The surface to be covered on this target, a BON domain-containing protein from an unclassified Planctomycetaceae bacterium, runs across a set of strands and onto the neighboring loops and helices. The binder is a nanobody. All the structures and binding outcomes here are computed predictions, not experimental measurements.

Target sequence: MHQTTWPIERKVSSIPHRGTGPLFSSAEELAEQIKSKIKRVTQGRVRNLDVFLTGTHVVIEGFCSSFHPFQLAQHAAMEATDDLMVDNQIDVGLS

Starting nanobody: QVQLVESGGGLVQAGGSLRLSCTASGYTSGINLMAWYRQAPGKERELVAAIRRNGRTYYADSVKGRFTISRDNTKNTVSLQMDSLKPEDTAVYYCNAKVYEGDDGDSEKFWGQGTQVTVSS

Here is the predicted structure of the unmutated complex.
């Protein structure tokens, strides 16, 4: 019962240090964590996956061939953030 | 390989307007999303606006209604029209492009060197 539940993880695939570009922000770091979580739960079924934050929303972009990965991405993003709305713009089967 | 060059920054009084441009060169056919980010002194870099190849746009709430991102019909140029500028908009503005690289769904990000926008009161 006290065992860590989903999704208690430290940064999983982040580069230890990013020396390229301007300062890396906490919003960009969160977007990368959400992207990684989505990749895991959808098993890579969302192609051209991208995640970015607008301040109040988490925007998810990509495409997939069925609604299941779309819904998994939705839930993963909602679980990763308490204070942001999810704007799920994954294209399903139409692109 | 994509190279991004920003232009259009400068000094302007509050209430004024500026238009930023970002010209992409190199492998531009793979660019799907272009964006403007900004970073003010003492603050983290934040998204300002983004535009997809299909024309869909996204804006930060702090600039919605005042800024407009658009694509130039001469292609490979993305612009940010900034109206009703406030001192709080003072920042270095960076152009960003995301290139999708194939079936794995991963993308590569490219950044410009930035252009300074200063809004005086």
């Amino acid at each position: 019962m006290h065992q860590t539940t989903w999704p208690i993880e430290r940064k999983v695939s982040s580069i230890p240090h990013r020396g390229t570009g301007p300062l890396f922000s906490s919003a960009e770091e969160l977007a990368e964590q959400i992207k990684s979580k989505i990749k895991r739960v959808t098993q890579g079924r969302v192609r051209n996956l991208d995640v970015f934050l607008t301040g109040t929303h988490v925007v998810i972009e990509g495409f997939c061939s069925s609604f299941h990965p779309f819904q998994l991405a939705q839930h993963a993003a909602m679980e990763a953030t308490d204070d942001l709305m999810v704007d799920n713009q994954i294209d399903v089967g139409l692109s | 390989q994509v190279q991004l060059v920003e232009s259009g920054g400068g000094l302007v009084q509050a209430g004024g307007s500026l238009r930023l441009s970002c010209t992409a060169s190199g492998y531009t056919s793979g660019i799907n999303l272009m964006a403007w980010y900004r970073q003010a002194p003492g603050k983290e870099r934040e998204l300002v606006a983004a535009i997809r190849r299909n024309g869909r746009t996204y804006y930060a709430d702090s600039v919605k209604g005042r800024f407009t991102i658009s694509r130039d019909n001469t292609k490979n140029t993305v612009s940010l029209q900034m109206d009703s500028l406030k001192p709080e908009d003072t920042a270095v503005y960076y152009c960003n492009a995301k290139v999708y690289e194939g079936d794995d769904g991963d993308s590569e990000k490219f950044w410009g060197q930035g252009t300074q926008v200063t809004v005086s009161s």

Numbering runs sequentially along each chain, with no antibody scheme. Target residues are always marked as such; the rest are the binder's. Each trial builds on the current lead, initially the starting nanobody, and is compared with it.

What happens when CDR2 takes R56H and Y59H? The modelled interaction gets weaker. R56 hydrogen-bonds to target Q89 and rests against it, whereas the shorter histidine finds no lasting partner. Position 59 loses only a faint touch on target T54, so lost reach at 56 is the likelier cause.

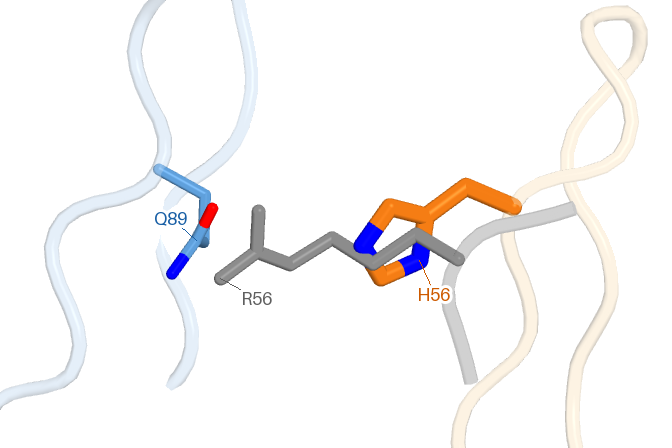
R56H beside target Q89, with the old side chain gray, the new one orange and the target blue. Throughout, dashed lines are the polar contacts of just the one model drawn; only those that persist from model to model count as bonds in the text.

How do D104E and D106W fare in CDR3? They are predicted to destabilize the complex. Neither residue at 104 holds the target, but D106 forms a salt bridge with target K39 on a helix. Tryptophan gives up that charge pair and gains no steady contact.

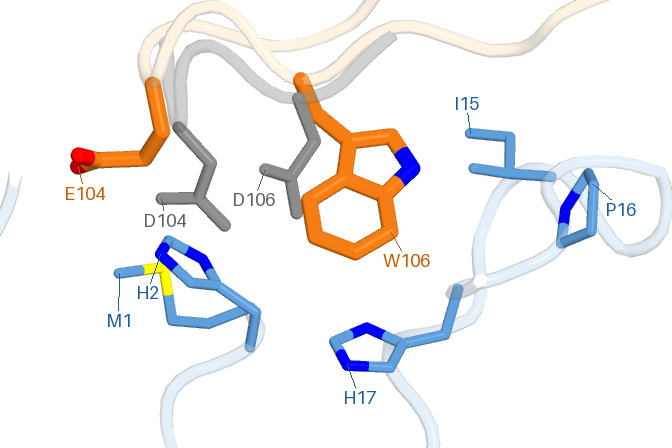
D106W and D104E, with the old binder laid onto the new pose, and target M1, H2, I15, P16 and H17.

What about Y59H, Y100W and D106Y together? The calculation disfavors them. H59 still brushes target T54 and W100 still lies against target N48. The clearest change is at 106, where tyrosine merely grazes target K39, again suggesting that a ring is a poor substitute for the charge.

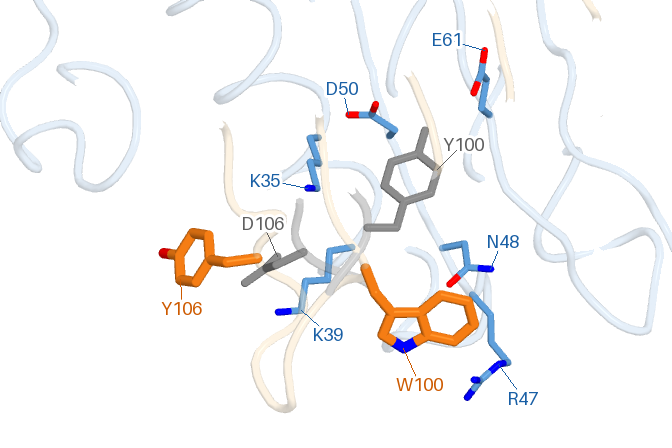
Y100W and D106Y with target K35, K39, N48 and D50.

Where do N32D in CDR1 and R56D and Y58M in CDR2 take the design? To a weaker modelled interaction. Y58 covers target F52, V59, E61 and Q89 and hydrogen-bonds to target E61; methionine keeps only the packing on target F52 and E61. D56 lets go of target Q89, and position 32 stays marginal. Adding two acids near an acidic surface may also hurt.

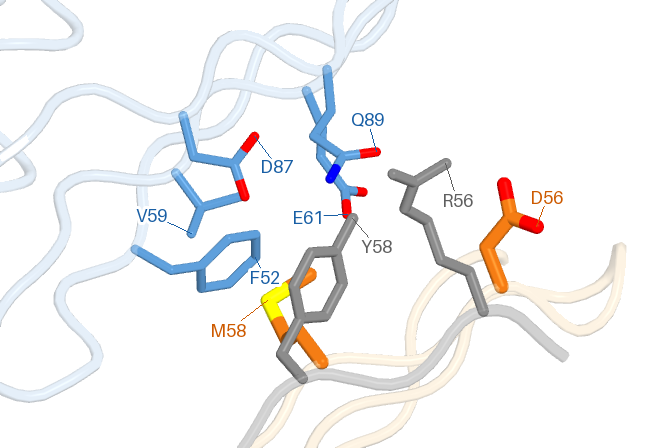
Y58M and R56D with target F52, V59, E61 and Q89.

Do the aromatic swaps Y59W and Y100F matter? The modelled interaction is essentially unchanged, and the current lead stays. W59 skims target T54 and F100 rests on target N48, much as the tyrosines do, so neither hydroxyl seems essential.

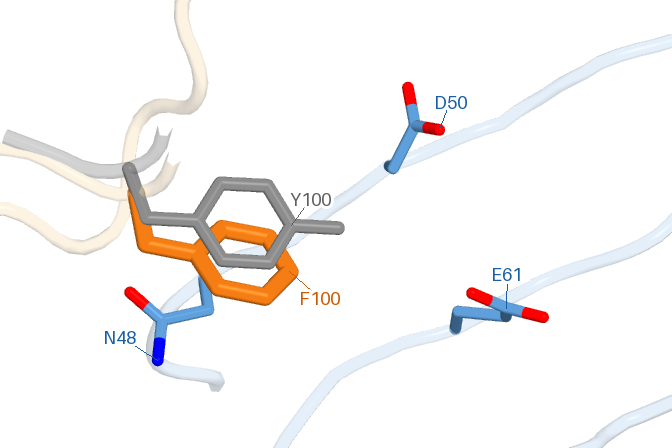
Y100F with target N48, D50 and E61.

What follows from K98R and S107P in CDR3? The pair is predicted to stabilize the complex and becomes the current lead. Arginine keeps lysine's packing and salt bridge with target D50. Proline trades serine's light touch on target K35 for packing on that same aspartate. Arginine's broader charged group or a stiffer loop could each help, but the trial cannot separate them.

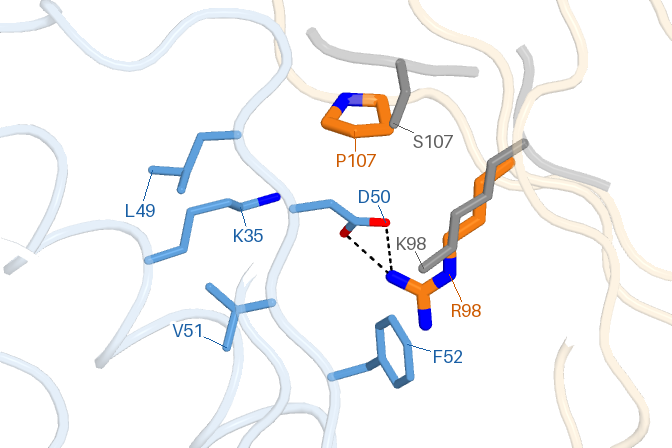
K98R and S107P with target K35, L49 and D50.

What do R56S and P107H do to this design? The modelled interaction gets much weaker. H107 stays against target D50 and even adds a hydrogen bond to target K35, but S56 loses hold of target Q89. That loss, perhaps with the removal of proline's rigidity, appears to outweigh the new bond.

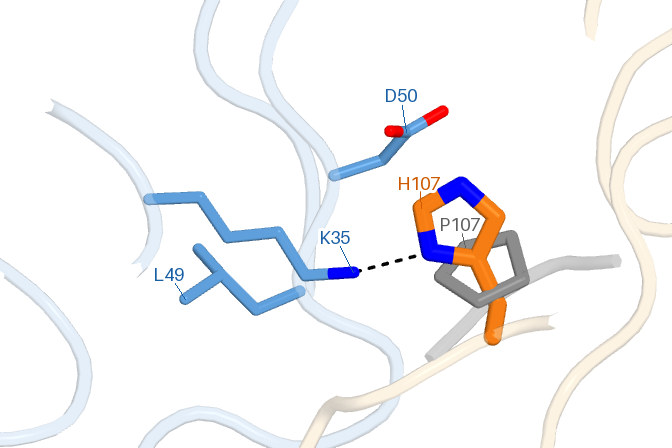
P107H with target K35, L49 and D50.

How does the calculation treat R52Y in CDR2 with Y100L in CDR3? It has no clear preference, so neither is kept. R52's salt bridges to target E61 and D91 give way to a tyrosine that hydrogen-bonds to target D50 and lies on target F52 and E61. L100 still meets target N48. R56 trades its hydrogen bond to target Q89 for a salt bridge with target E61, which may offset the lost charge.

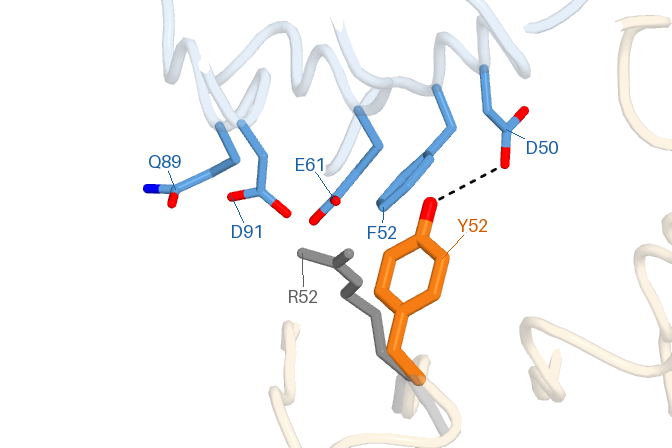
R52Y with target D50, F52, E61 and D91.

What comes of R52L with D104G and E108L in CDR3? The modelled interaction gets stronger, and all three enter the current lead. L52 keeps the packing on target E61 without the salt bridges, and L108, like the glutamate, has no steady partner. Where D104 held nothing, G104 forms a backbone-to-backbone hydrogen bond with target N48, while D106 settles against target K35 and K39. Glycine may let the loop fit more closely, making up for contacts that Y58 and framework D61 lose as the binder shifts.

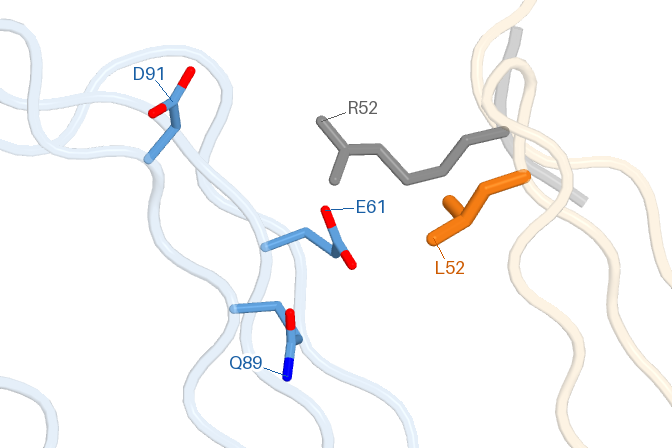
R52L with target E61, Q89 and D91.

What is the effect of Y59Q, D106Y and L108Q? They are predicted to destabilize the complex greatly. In the current lead, D106 pairs with both target K35 and K39; tyrosine packs on target K39 and L49 but supplies no charge. The G104 backbone bond and P107's contact with target D50 also go. Positions 59 and 108 have little contact to lose, which points toward 106.

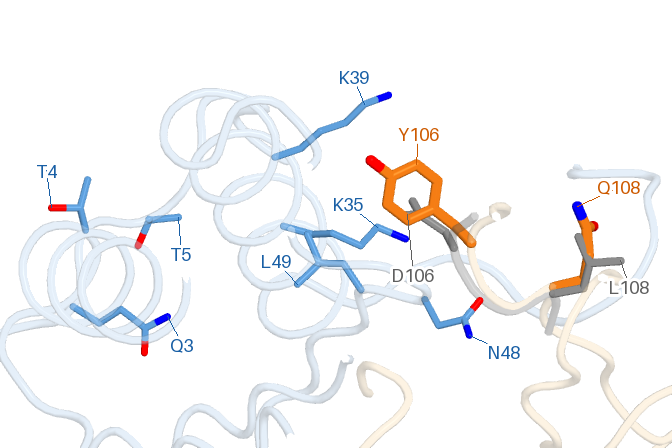
D106Y and L108Q with target K35, K39, N48 and L49.

And A50L in CDR2 with P107G? The modelled interaction holds about level, and the current lead stands. Leucine reaches target F52 and V59, where alanine only skims the former, but L33, L47 and Y58 come away from target F52. Glycine gives up proline's packing on target N48 and D50. Gains and losses seem to cancel.

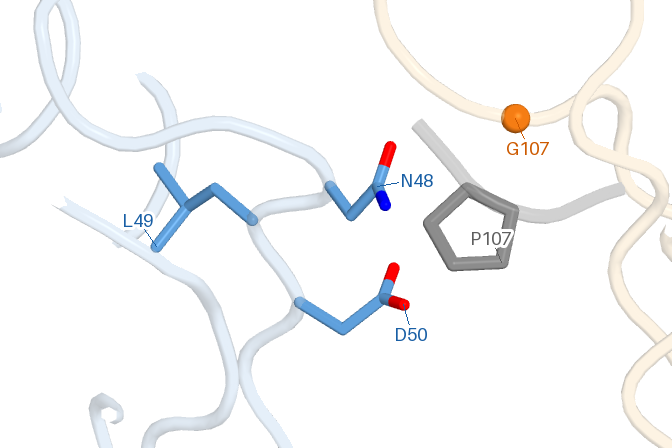
P107G with target N48, L49 and D50.

How do Y58R and G105D turn out? The calculation strongly disfavors them. Arginine keeps target F52 and V59, exchanges target T54 for Q89 and gains a salt bridge to target D87. In CDR3, D105 loses glycine's light contact with target N48, G104 loses its backbone bond and D106 no longer packs on target K35. The missing ring, a disturbed loop or both may be responsible.

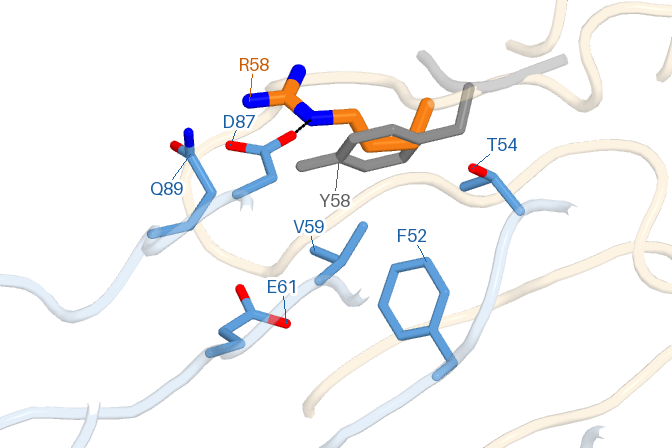
Y58R with target F52, T54, V59, D87 and Q89.

What if Y58L, R98K and Y100W come together? The modelled interaction weakens sharply. Leucine retains target F52 and V59 but not T54. K98 keeps the salt bridge to target D50, and W100 covers target N48 and D50. These modest changes explain little, though the shifted pose also costs the G104 backbone bond and D106's packing on both target lysines.

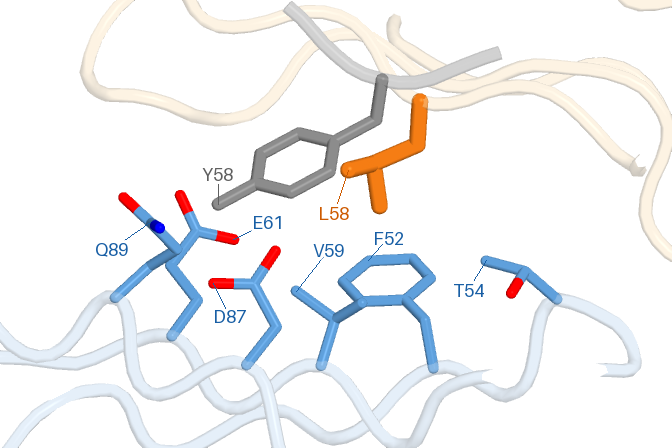
Y58L with target F52, T54 and V59.

Where do N32S and Y100R leave things? They are favored by the calculation and join the current lead. S32 just reaches target E61, which asparagine does not hold, and R100 lies on target N48 as tyrosine does. Elsewhere, A50 and L52 close onto target F52 and Y58 hydrogen-bonds to target D87, although D106 loses packing on target K39. The gain may come from better seating on the strands, and neither mutation can claim it alone.

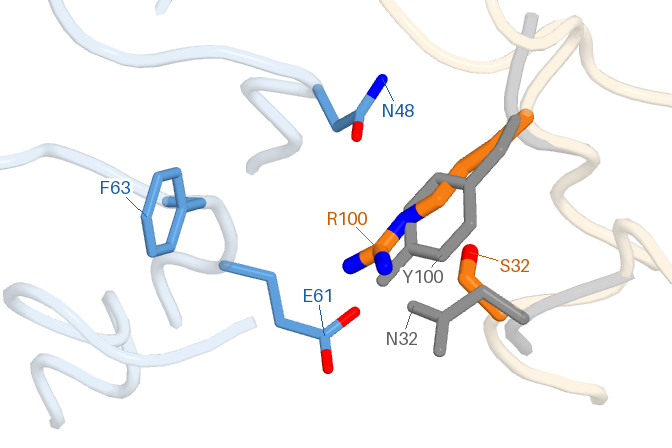
Y100R and N32S with target N48, E61 and F63.

What is the result of R98F, R100V and D106P, all in CDR3? They are predicted to destabilize the complex severely. No reliable binding arrangement emerges, so the new contacts are unknown. The mutations remove the charges that pair with target D50, K35 and K39, a plausible cause.

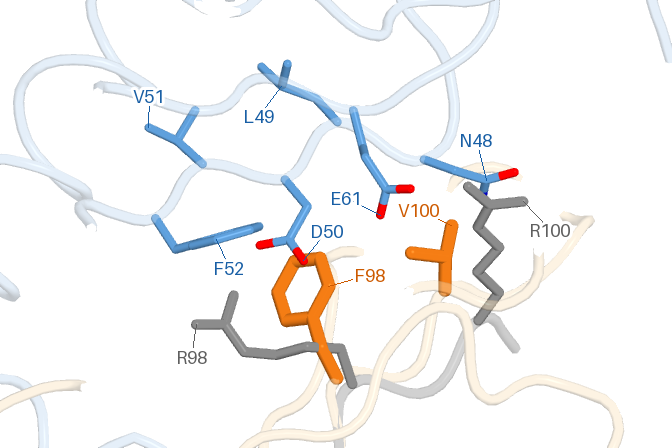
R98F and R100V, laid onto the earlier design's pose, with target N48, D50 and F52.

How does the design respond to Y58W, R100I and K109S? The modelled interaction gets weaker. Tryptophan preserves tyrosine's contacts, including the hydrogen bond to target D87, and adds target Q89; I100 still meets target N48. However, serine at 109 in CDR3 abandons lysine's salt bridge with target E32, and L52 leaves target F52. The larger ring may therefore not be at fault.

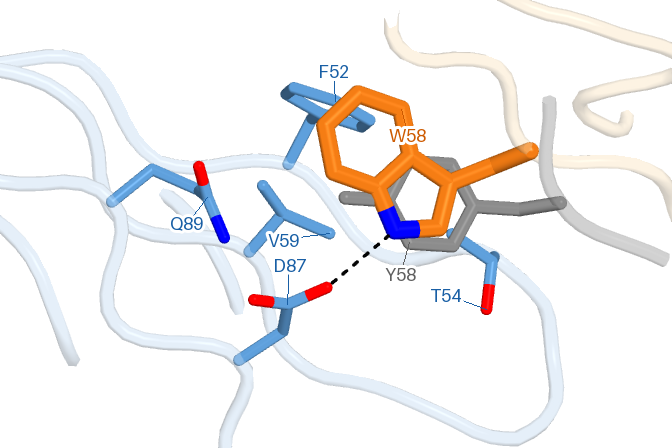
Y58W with target F52, T54, V59, D87 and Q89.

What about Y58D, G104F and D106N? The calculation disfavors them heavily and cannot place the binder with confidence. The trial removes the ring over target F52, the glycine bonded to target N48 and the acid between target K35 and K39. Any of these losses could matter.

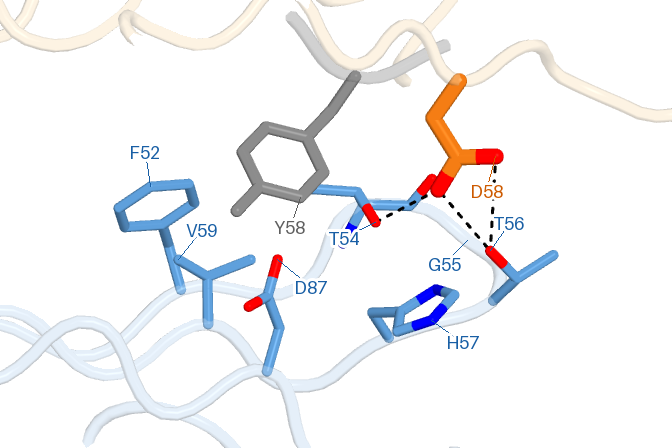
Y58D with target F52, T54, V59 and D87.

What do S32H, A50V and D106W bring? A predicted destabilization of the complex. H32 only brushes target N48 and D50, and V50 packs on target F52 as alanine does. W106 loses both salt bridges and finds no stable partner. R56 swaps target D87 for target E61 and D91, apparently without compensating.

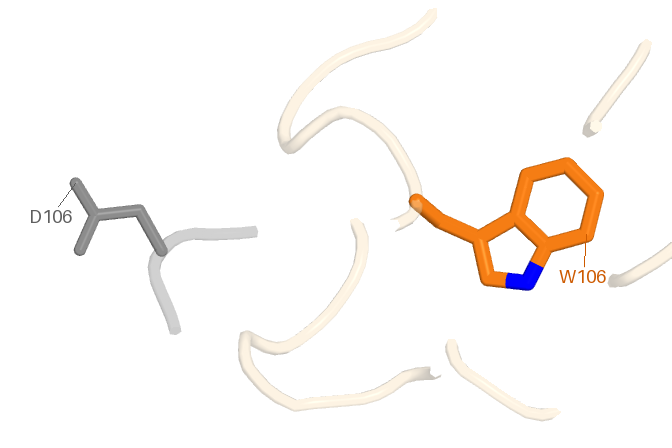
D106W, with the old binder laid onto the new pose and no target residue close enough to be drawn.

How do the neighboring mutations G104S, G105N and D106I fare? The modelled interaction becomes far weaker. S104 keeps the backbone bond to target N48, and N105 bonds to the backbone of target L49 instead of to N48. Isoleucine only grazes target K35 and K39, while K109 ends up near the like charge of target K35. The backbone bonds seem not to make up for the lost charge pairing.

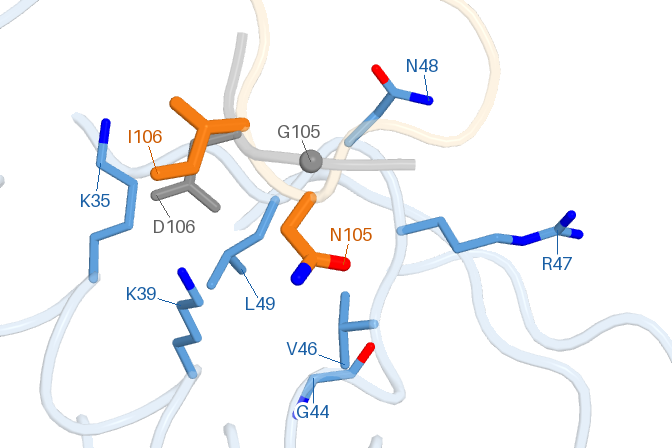
D106I and G105N with target K35, K39, N48 and L49.

The best design overall carries N32S, R52L, K98R, Y100R, D104G, S107P and E108L. It is strongly favored by the calculation over the starting nanobody, and its interface is predicted with confidence.

Final nanobody: QVQLVESGGGLVQAGGSLRLSCTASGYTSGISLMAWYRQAPGKERELVAAILRNGRTYYADSVKGRFTISRDNTKNTVSLQMDSLKPEDTAVYYCNARVREGDGGDPLKFWGQGTQVTVSS

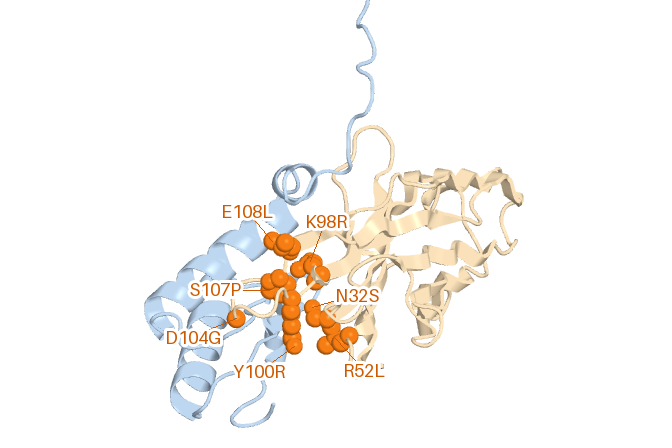
The whole final complex, with the target pale blue, the binder pale orange and side chains that differ from the start as orange spheres.

On the target's strands, the predictions favor nonpolar side chains around target F52, supplied by L33, L47, A50, L52 and Y58. Tyrosine suits 58, where its ring covers target F52, T54 and V59 and its hydroxyl can reach target D87. A long, basic R56 serves target D87 and Q89. Along the target N48 loop, they favor glycines at 104 and 105 with P107 nearby, while position 100 accepts several side chains.

Around this center, the predictions favor matched charges: R98 for target D50, D106 for target K35 and K39, and K109 for target E32. Framework E44 and R45, never varied, hold target S26 and E28. Avoid shortening R56, dropping the ring at 58 and, above all, replacing the acid at 106. Every trial making one of these changes is disfavored by the calculation, although each also carries other mutations.